The starting design was a helical minibinder of 76 residues, modelled against the methylated-DNA--[protein]-cysteine S-methyltransferase of Lactobacillus. Its first helix lay across several strands of the target and reached a short helix beside them, while its third helix covered one edge of the same patch.

Target sequence: MADVFYYDYVTIKPWTYFLAITDKGLSYVGLKGDEASPIFSYYPNRMLLHDPKRLAPYTQQLKEYFAGKRHYFDVPIDISEFGTPFQRSVLQIVAKVPYGSTVSYGDITSSLDSARSVRAVAHAIALNPVLIFIPCHRIIMANGMIGGYRLGSKEKARLLNLEKSYLHDNS

Starting binder: ETELERRLKFLRRDFLFLREYLKYTKKPSEEAKEKVDKQYKIVLEINVDEITKEELKEYERVLRKHVKELKKEAAQ

Predicted starting complex, target first:
């Protein structure tokens, strides 16, 4: 069955973000592409409709996050059509990592009731379709090195520094 | 950028996305492709200085009608 994704863009320098939702919640967060959206590599064969009203709760919360005014998102996430059951279970654990905290890939692996390797877990995390709202930027290497990120390690570091700077204001 | 300019930009972008969808659909009807292509050509030729908000809203409604029809076909 072909589903309709509703989308909007939100510009928060230096990037323009592309957000897409289903009826059940947020399914994709990435950067604006040129003419076509990279969402099709995650969810092929989907119709896209621009709908800023439907997207408003999601785009507003993202703006608040970057302004340092929001530490937790309270909008629904829908990755039900993404990936494998294992990959979704990994991302569900990642979603629970608190603002301003980091954990290792090994910590995520230990939280799973699975015989899968840290490498398989890291791959699942790298495939995260819902950046920021599923906070894969909070997952770092055991030796303290940041590791990779879909938008690059420089952006991952920027997100971690943002959270560090605003966590202190309320702690 | 005016409200009409912004809405026309997104209307055009949504038609581009709909054409992309039709490329990847396993058995898109040629009738559906022709309808979408015709509407896209019309929307590309709109001069934003010569339309009203109500006229643009009608083009937006036509797009959503296409999506609804294609959604029904995909469910069959």
């Amino acid at each position: 069955m072909a589903d309709v994704f509703y989308y909007d863009y939100v510009t928060i320098k230096p990037w323009t973000y592309f957000l897409a939702i289903t009826d059940k919640g947020l399914s994709y967060v990435g950067l604006k592409g040129d003419e076509a959206s990279p969402i099709f590599s995650y969810y092929p064969n989907r119709m896209l409709l621009h709908d800023p009203k439907r997207l408003a709760p999601y785009t507003q919360q993202l703006k608040e996050y970057f302004a340092g005014k929001r530490h937790y998102f309270d909008v629904p996430i829908d990755i039900s059509e993404f990936g494998t059951p294992f990959q979704r279970s990994v991302l569900q654990i990642v979603a629970k990592v608190p603002y301003g905290s980091t954990v290792s890939y090994g910590d995520i692996t230990s939280s799973l009731d699975s015989a899968r390797s840290v490498r398989a877990v890291a791959h699942a995390i790298a495939l995260n379709p819902v950046l920021i709202f599923i906070p894969c930027h909070r997952i770092i290497m055991a030796n303290g090195m940041i590791g990779g990120y879909r938008l690059g390690s420089k952006e991952k570091a920027r997100l971690l520094n943002l959270e560090k700077s605003y966590l202190h204001d309320n702690s | 950028e005016t409200e009409l300019e912004r809405r026309l930009k997104f209307l055009r972008r949504d038609f581009l996305f709909l054409r992309e969808y039709l490329k990847y659909t396993k058995k898109p009807s040629e009738e559906a492709k022709e309808k979408v292509d015709k509407q896209y050509k019309i929307v590309l030729e709109i001069n934003v200085d010569e339309i009203t908000k109500e006229e643009l809203k009608e083009y937006e409604r036509v797009l959503r009608k296409h999506v609804k029809e294609l959604k029904k076909e995909a469910a069959q």

From the first helix, F10, R13, D14 and F17 gathered around the target's Y7, Y9 and H50, with D14 hydrogen bonding to Y7 and the H50 backbone. Farther along, L18, E20 and Y21 met the region around the target's F40 and M47. The third helix set L63, V67 and L70 against the target's M47 and L49.

All structures and outcomes here came from computation, not from experiment. Each round made one or more replacements in the template, meaning the best design up to that point, and was compared with it.

Round 1 tried F10->Y, which made the predicted interaction with the target neither stronger nor weaker. Tyrosine rested on the target's Y7, Y9 and H50 just as phenylalanine had. The shared ring apparently did the work, and the added hydroxyl brought no evident benefit. The template kept F10.

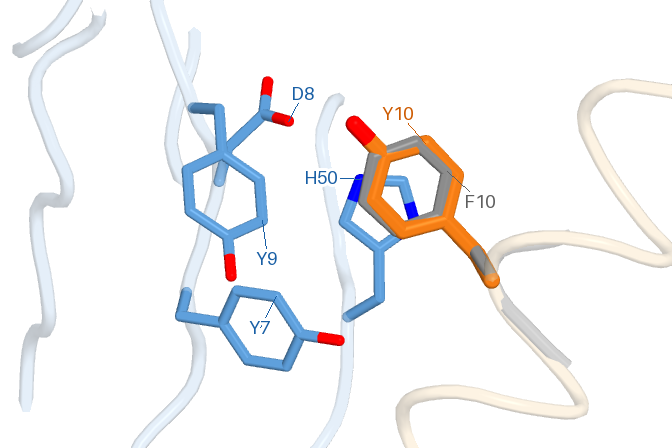
F10->Y beside the target's Y7, D8, Y9 and H50, with the old side chain in gray, the new one in orange and target residues in blue. The close-ups each come from a single predicted structure, whose polar contacts are dashed; a bond that most other predictions lack is treated as absent in the text.

Carrying F17->M/R64->F/V67->W in round 2, the binder was expected to attach far less firmly, and the set was dropped. In the template, F17 sat among the target's Y7, S37, F40 and L48, R64 grazed H50, and V67 lay on M47 and L49. The variant could not be placed reliably, so there were no new contacts to read. Losing a central ring or forcing tryptophan into a valine's space could each have hurt, but the round did not separate the replacements.

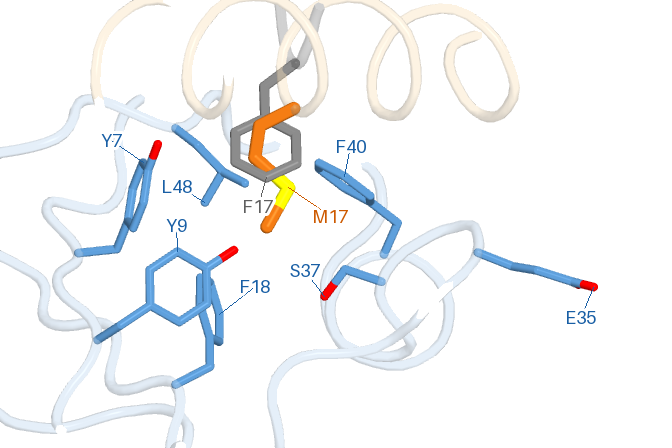
F17->M with the target's Y7, Y9, F18, E35, S37, F40 and L48.

In round 3, F10->H was predicted to leave a much poorer binder. Histidine still reached the target's Y9 and H50 but no longer Y7. Since phenylalanine and tyrosine had performed alike, the smaller, more polar imidazole was probably a poor match for this aromatic patch. F10 stayed.

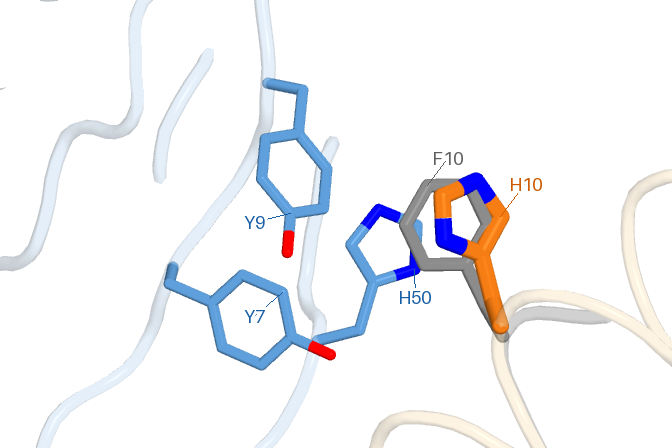
F10->H with the target's Y7, Y9 and H50.

L16->K, in round 4, made the computed interaction stronger. Both side chains only brushed the target's E35, and the binder's E20 lost its contact with the target's F40, so the contacts did not explain the gain. A positive charge may suit the neighborhood of a glutamate better than leucine does, although no salt bridge appeared. K16 went into the template.

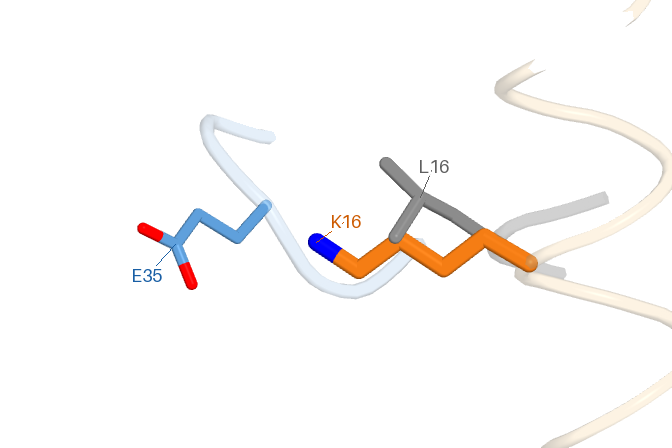
L16->K near the target's E35.

With L63->I in round 5, the binder was expected to attach about as firmly as the template. Leucine had leaned on the target's L49, whereas isoleucine, equally hydrophobic but branched nearer the backbone, made no consistent target contact. That particular contact therefore seemed dispensable. L63 was retained.

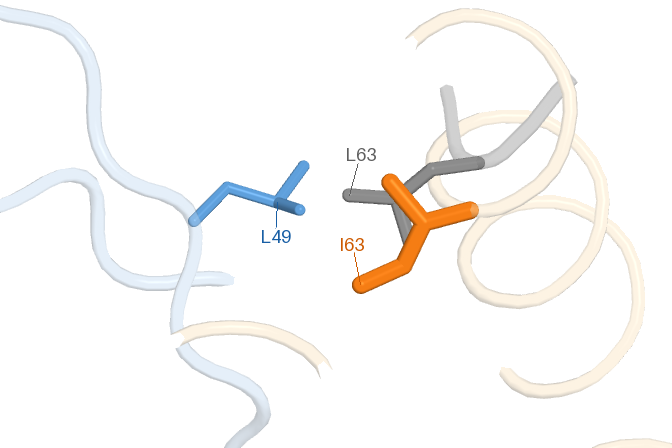
L63->I near the target's L49.

Round 6 combined F10->Y/Y21->W/K68->R and was predicted to give a better binder. The old Y21 had lain along the target's N45, R46 and M47. Tryptophan kept M47, reached A2 and F40, and hydrogen bonded to the backbone of P44. Position 68 stayed off the target. Y10 touched the target's Y9 and H50 but not Y7, which suggested that losing Y7 was not the whole story with histidine earlier.

Elsewhere, the binder's K16 gained a hydrogen bond to the target's D34 backbone, F17 picked up A36 and E20 picked up E35, while R64 lost a hydrogen bond to the H50 backbone. Tryptophan, with its broad ring and NH donor, was a plausible source of the gain, especially as F10->Y alone had been neutral, but it was never tested singly. All three replacements were carried forward.

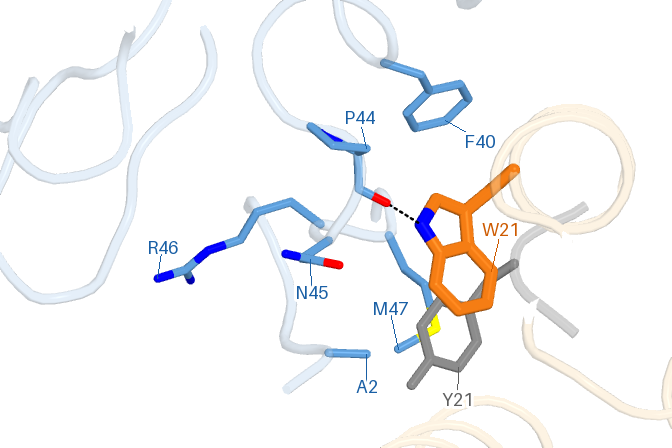
Y21->W with the target's A2, F40, P44, N45, R46 and M47.

R6->Y in round 7 strengthened the predicted interaction. Arginine had no lasting contact with the target, but tyrosine settled against its H50. The binder's Y10 also regained the target's Y7, while Y24 lost P44. A fairly rigid ring probably covered the histidine better than a flexible, charged chain could, extending the aromatic cluster by a helical turn. Y6 joined the template.

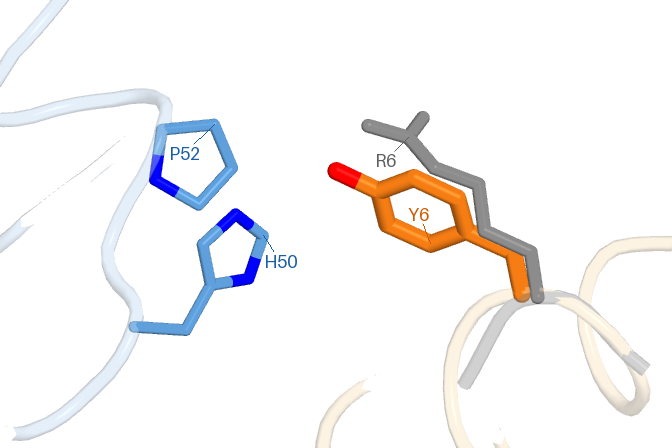
R6->Y with the target's H50 and P52.

Carrying P28->F in round 8, the binder was modelled as attaching less firmly. Neither residue at this loop position held on to the target, yet the binder shifted. Its R13 gained a hydrogen bond to the target's Y9 and moved away from the like-charged K32, and F17 gained F40 and M47. However, K16 lost its bond to the target's D34 backbone and E20 left E35. Proline restricts backbone shape, so it may have helped set the loop and the neighboring helix in place. It remained in the template.

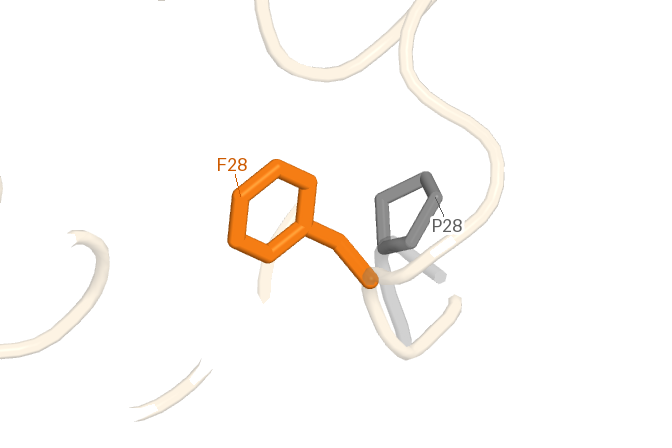
P28->F with the old binder laid onto the new pose and no target residue near enough to draw.

Round 9 introduced Y24->L/L70->K/K71->Y, predicted to make a much poorer binder. Y24 had spanned the target's S37, F40 and S41, and leucine kept only F40. L70 had rested on the target's M47, which lysine hardly reached. K71 had touched M47 and formed a salt bridge with the target's D3, while tyrosine kept only packing and a hydrogen bond with D3. The binder's W21 also lost the target's A2, although V67 and R68 picked up M1. Reduced hydrophobic cover and the missing charge pair could both have contributed. None of the three was kept.

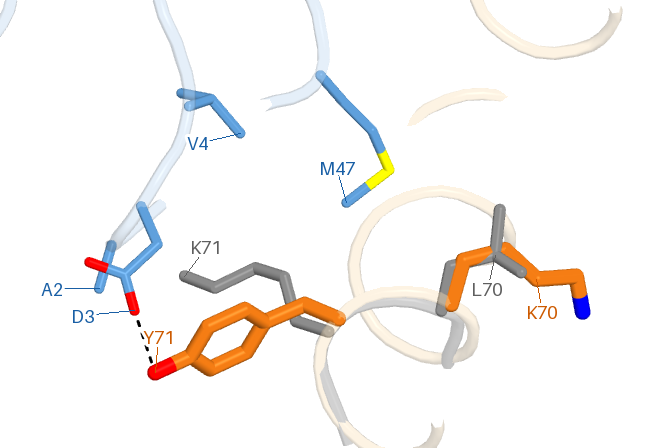
K71->Y and L70->K with the target's A2, D3, V4 and M47.

In round 10, Y6->W/Y10->F/F17->L made the computed interaction far weaker. Tryptophan kept the target's H50 and added P52, and F10 touched the same residues as Y10. L17 kept the target's Y7 and L48 but traded A36 for E35. Meanwhile, the binder's K16 and E20 lost their hydrogen bonds to the target's D34 and A36 backbones, and E20 came off E35. Given round 1, position 10 was the least likely culprit. Leucine may have underfilled the space at 17, or tryptophan may have been too bulky at 6. The template stood.

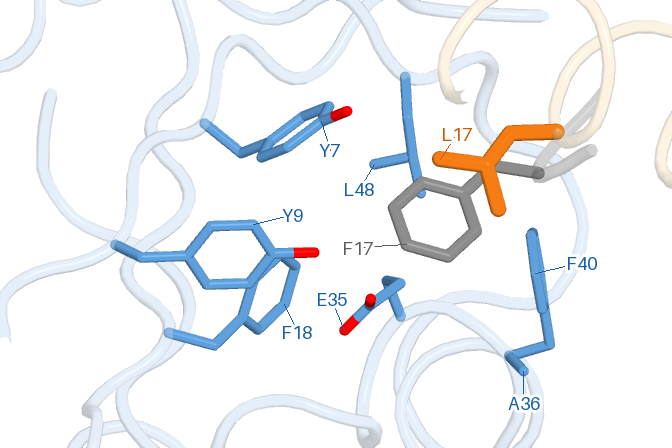
F17->L with the target's Y7, Y9, F18, E35, A36, F40 and L48.

With Y10->E/E20->R/Y24->F in round 11, the binder was expected to attach much less firmly and was set aside. No trustworthy bound arrangement emerged. In the template, Y10 covered the target's Y7, Y9 and H50, E20 met E35, F40 and the A36 backbone, and Y24 lay on S37, F40 and S41. A carboxylate in the aromatic patch would fit the poor showing of histidine there, but the charge reversal at 20 and the missing hydroxyl at 24 could also have mattered.

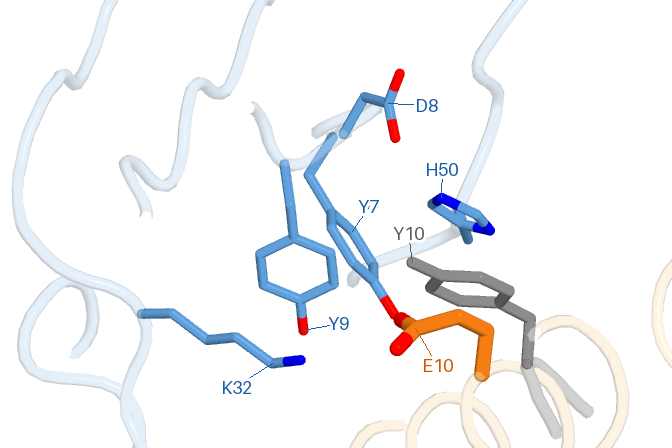
Y10->E with the target's Y7, D8, Y9, K32 and H50.

K27->M, in round 12, was predicted to leave the binder essentially unchanged. Neither side chain engaged the target from this loop position, so the extra hydrophobicity presumably had nothing to act on. K27 stayed.

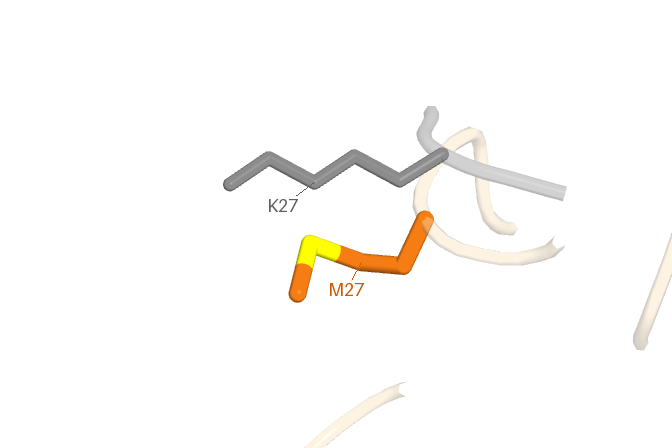
K27->M, with no target residue close enough to be shown.

E73->A in round 13 made the modelled interaction neither stronger nor weaker. This third-helix position was off the interface before and after, and alanine generally sits well in helices. The binder's Y24 regained the target's P44 without evident benefit, and the template kept E73.

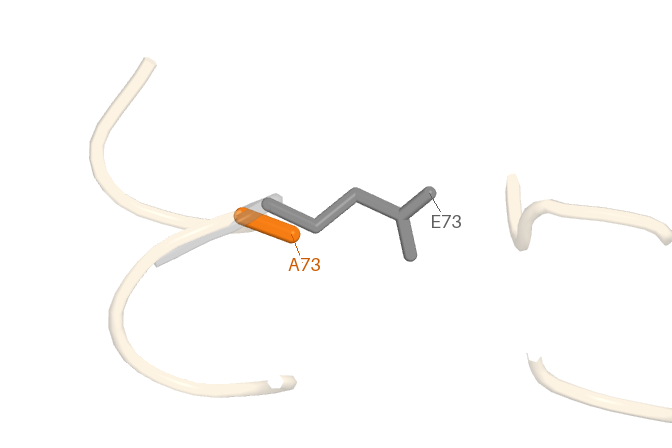
E73->A, with no target residue within drawing distance.

Carrying L63->N in round 14, the binder was predicted to attach far less firmly. Asparagine only skimmed the target's L49, where leucine had packed. The binder's E20 also lost the target's E35, and F17 gained the target's F18. Because isoleucine had given up L49 at no apparent cost, the likelier problem was asparagine itself, which is polar, a poor helix former and perhaps disruptive to the binder's own packing. L63 remained.

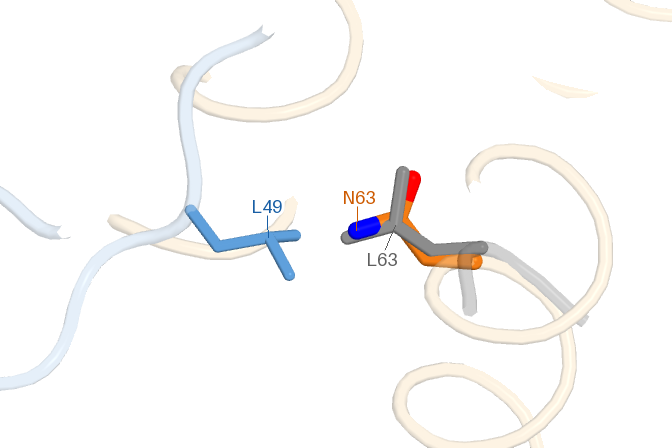
L63->N near the target's L49.

Round 15 tried Y6->K/F17->I/A74->R, which was predicted to leave a far poorer binder. Lysine gave up tyrosine's contact with the target's H50. Isoleucine kept L48 but exchanged Y7 and A36 for M47. Where alanine had just grazed the target's A2, arginine formed a salt bridge with D3. The binder shifted, with R13 bonding to the target's Y9 and leaving K32, and W21 reaching D3 and R46. As in round 8, K16 and E20 let go of the target's D34 and E35. The new contacts apparently could not offset the losses, perhaps those of the two rings, and the set was discarded.

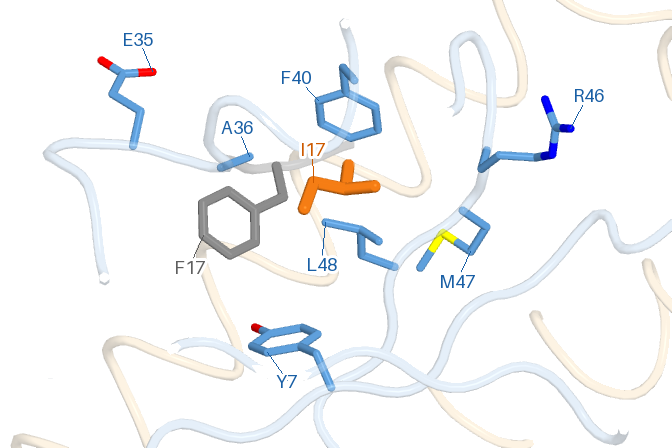
F17->I with the target's Y7, E35, A36, F40, R46, M47 and L48.

The best design overall was the round 7 template, carrying R6->Y/F10->Y/L16->K/Y21->W/K68->R. It had a confidently modelled interface and was predicted to bind far better than the start.

Final binder: ETELEYRLKYLRRDFKFLREWLKYTKKPSEEAKEKVDKQYKIVLEINVDEITKEELKEYERVLRKHVRELKKEAAQ

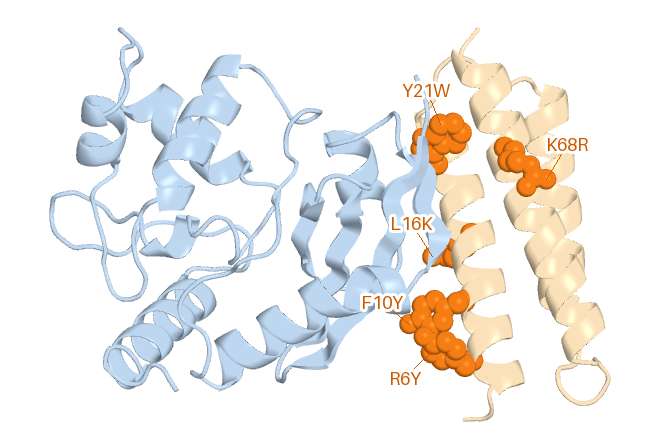
The whole final complex, with the target in pale blue, the binder in pale orange and side chains that differ from the start as orange spheres.

For this target, the predictions favored a row of aromatics along the binder's first helix: tyrosine at 6 against the target's H50, phenylalanine or tyrosine at 10 over Y7 and Y9, F17 by Y7 and L48, W21 between F40 and M47, and Y24 on the short helix. The evidence was direct at 6 and 10, while the other three changed only in combinations. Lysine was preferred to leucine at 16. The best design also kept backbone hydrogen bonds from D14, K16 and E20, though D14 was never varied.

On the third helix, the predictions favored leucine or isoleucine at 63. Less directly, they supported keeping V67 and L70 over the target's M47 and L49, and K71 paired with its D3. They argued against polar residues such as histidine at 10 or asparagine at 63, against exchanging the loop's P28 for phenylalanine and, more tentatively, against giving up the ring at 17.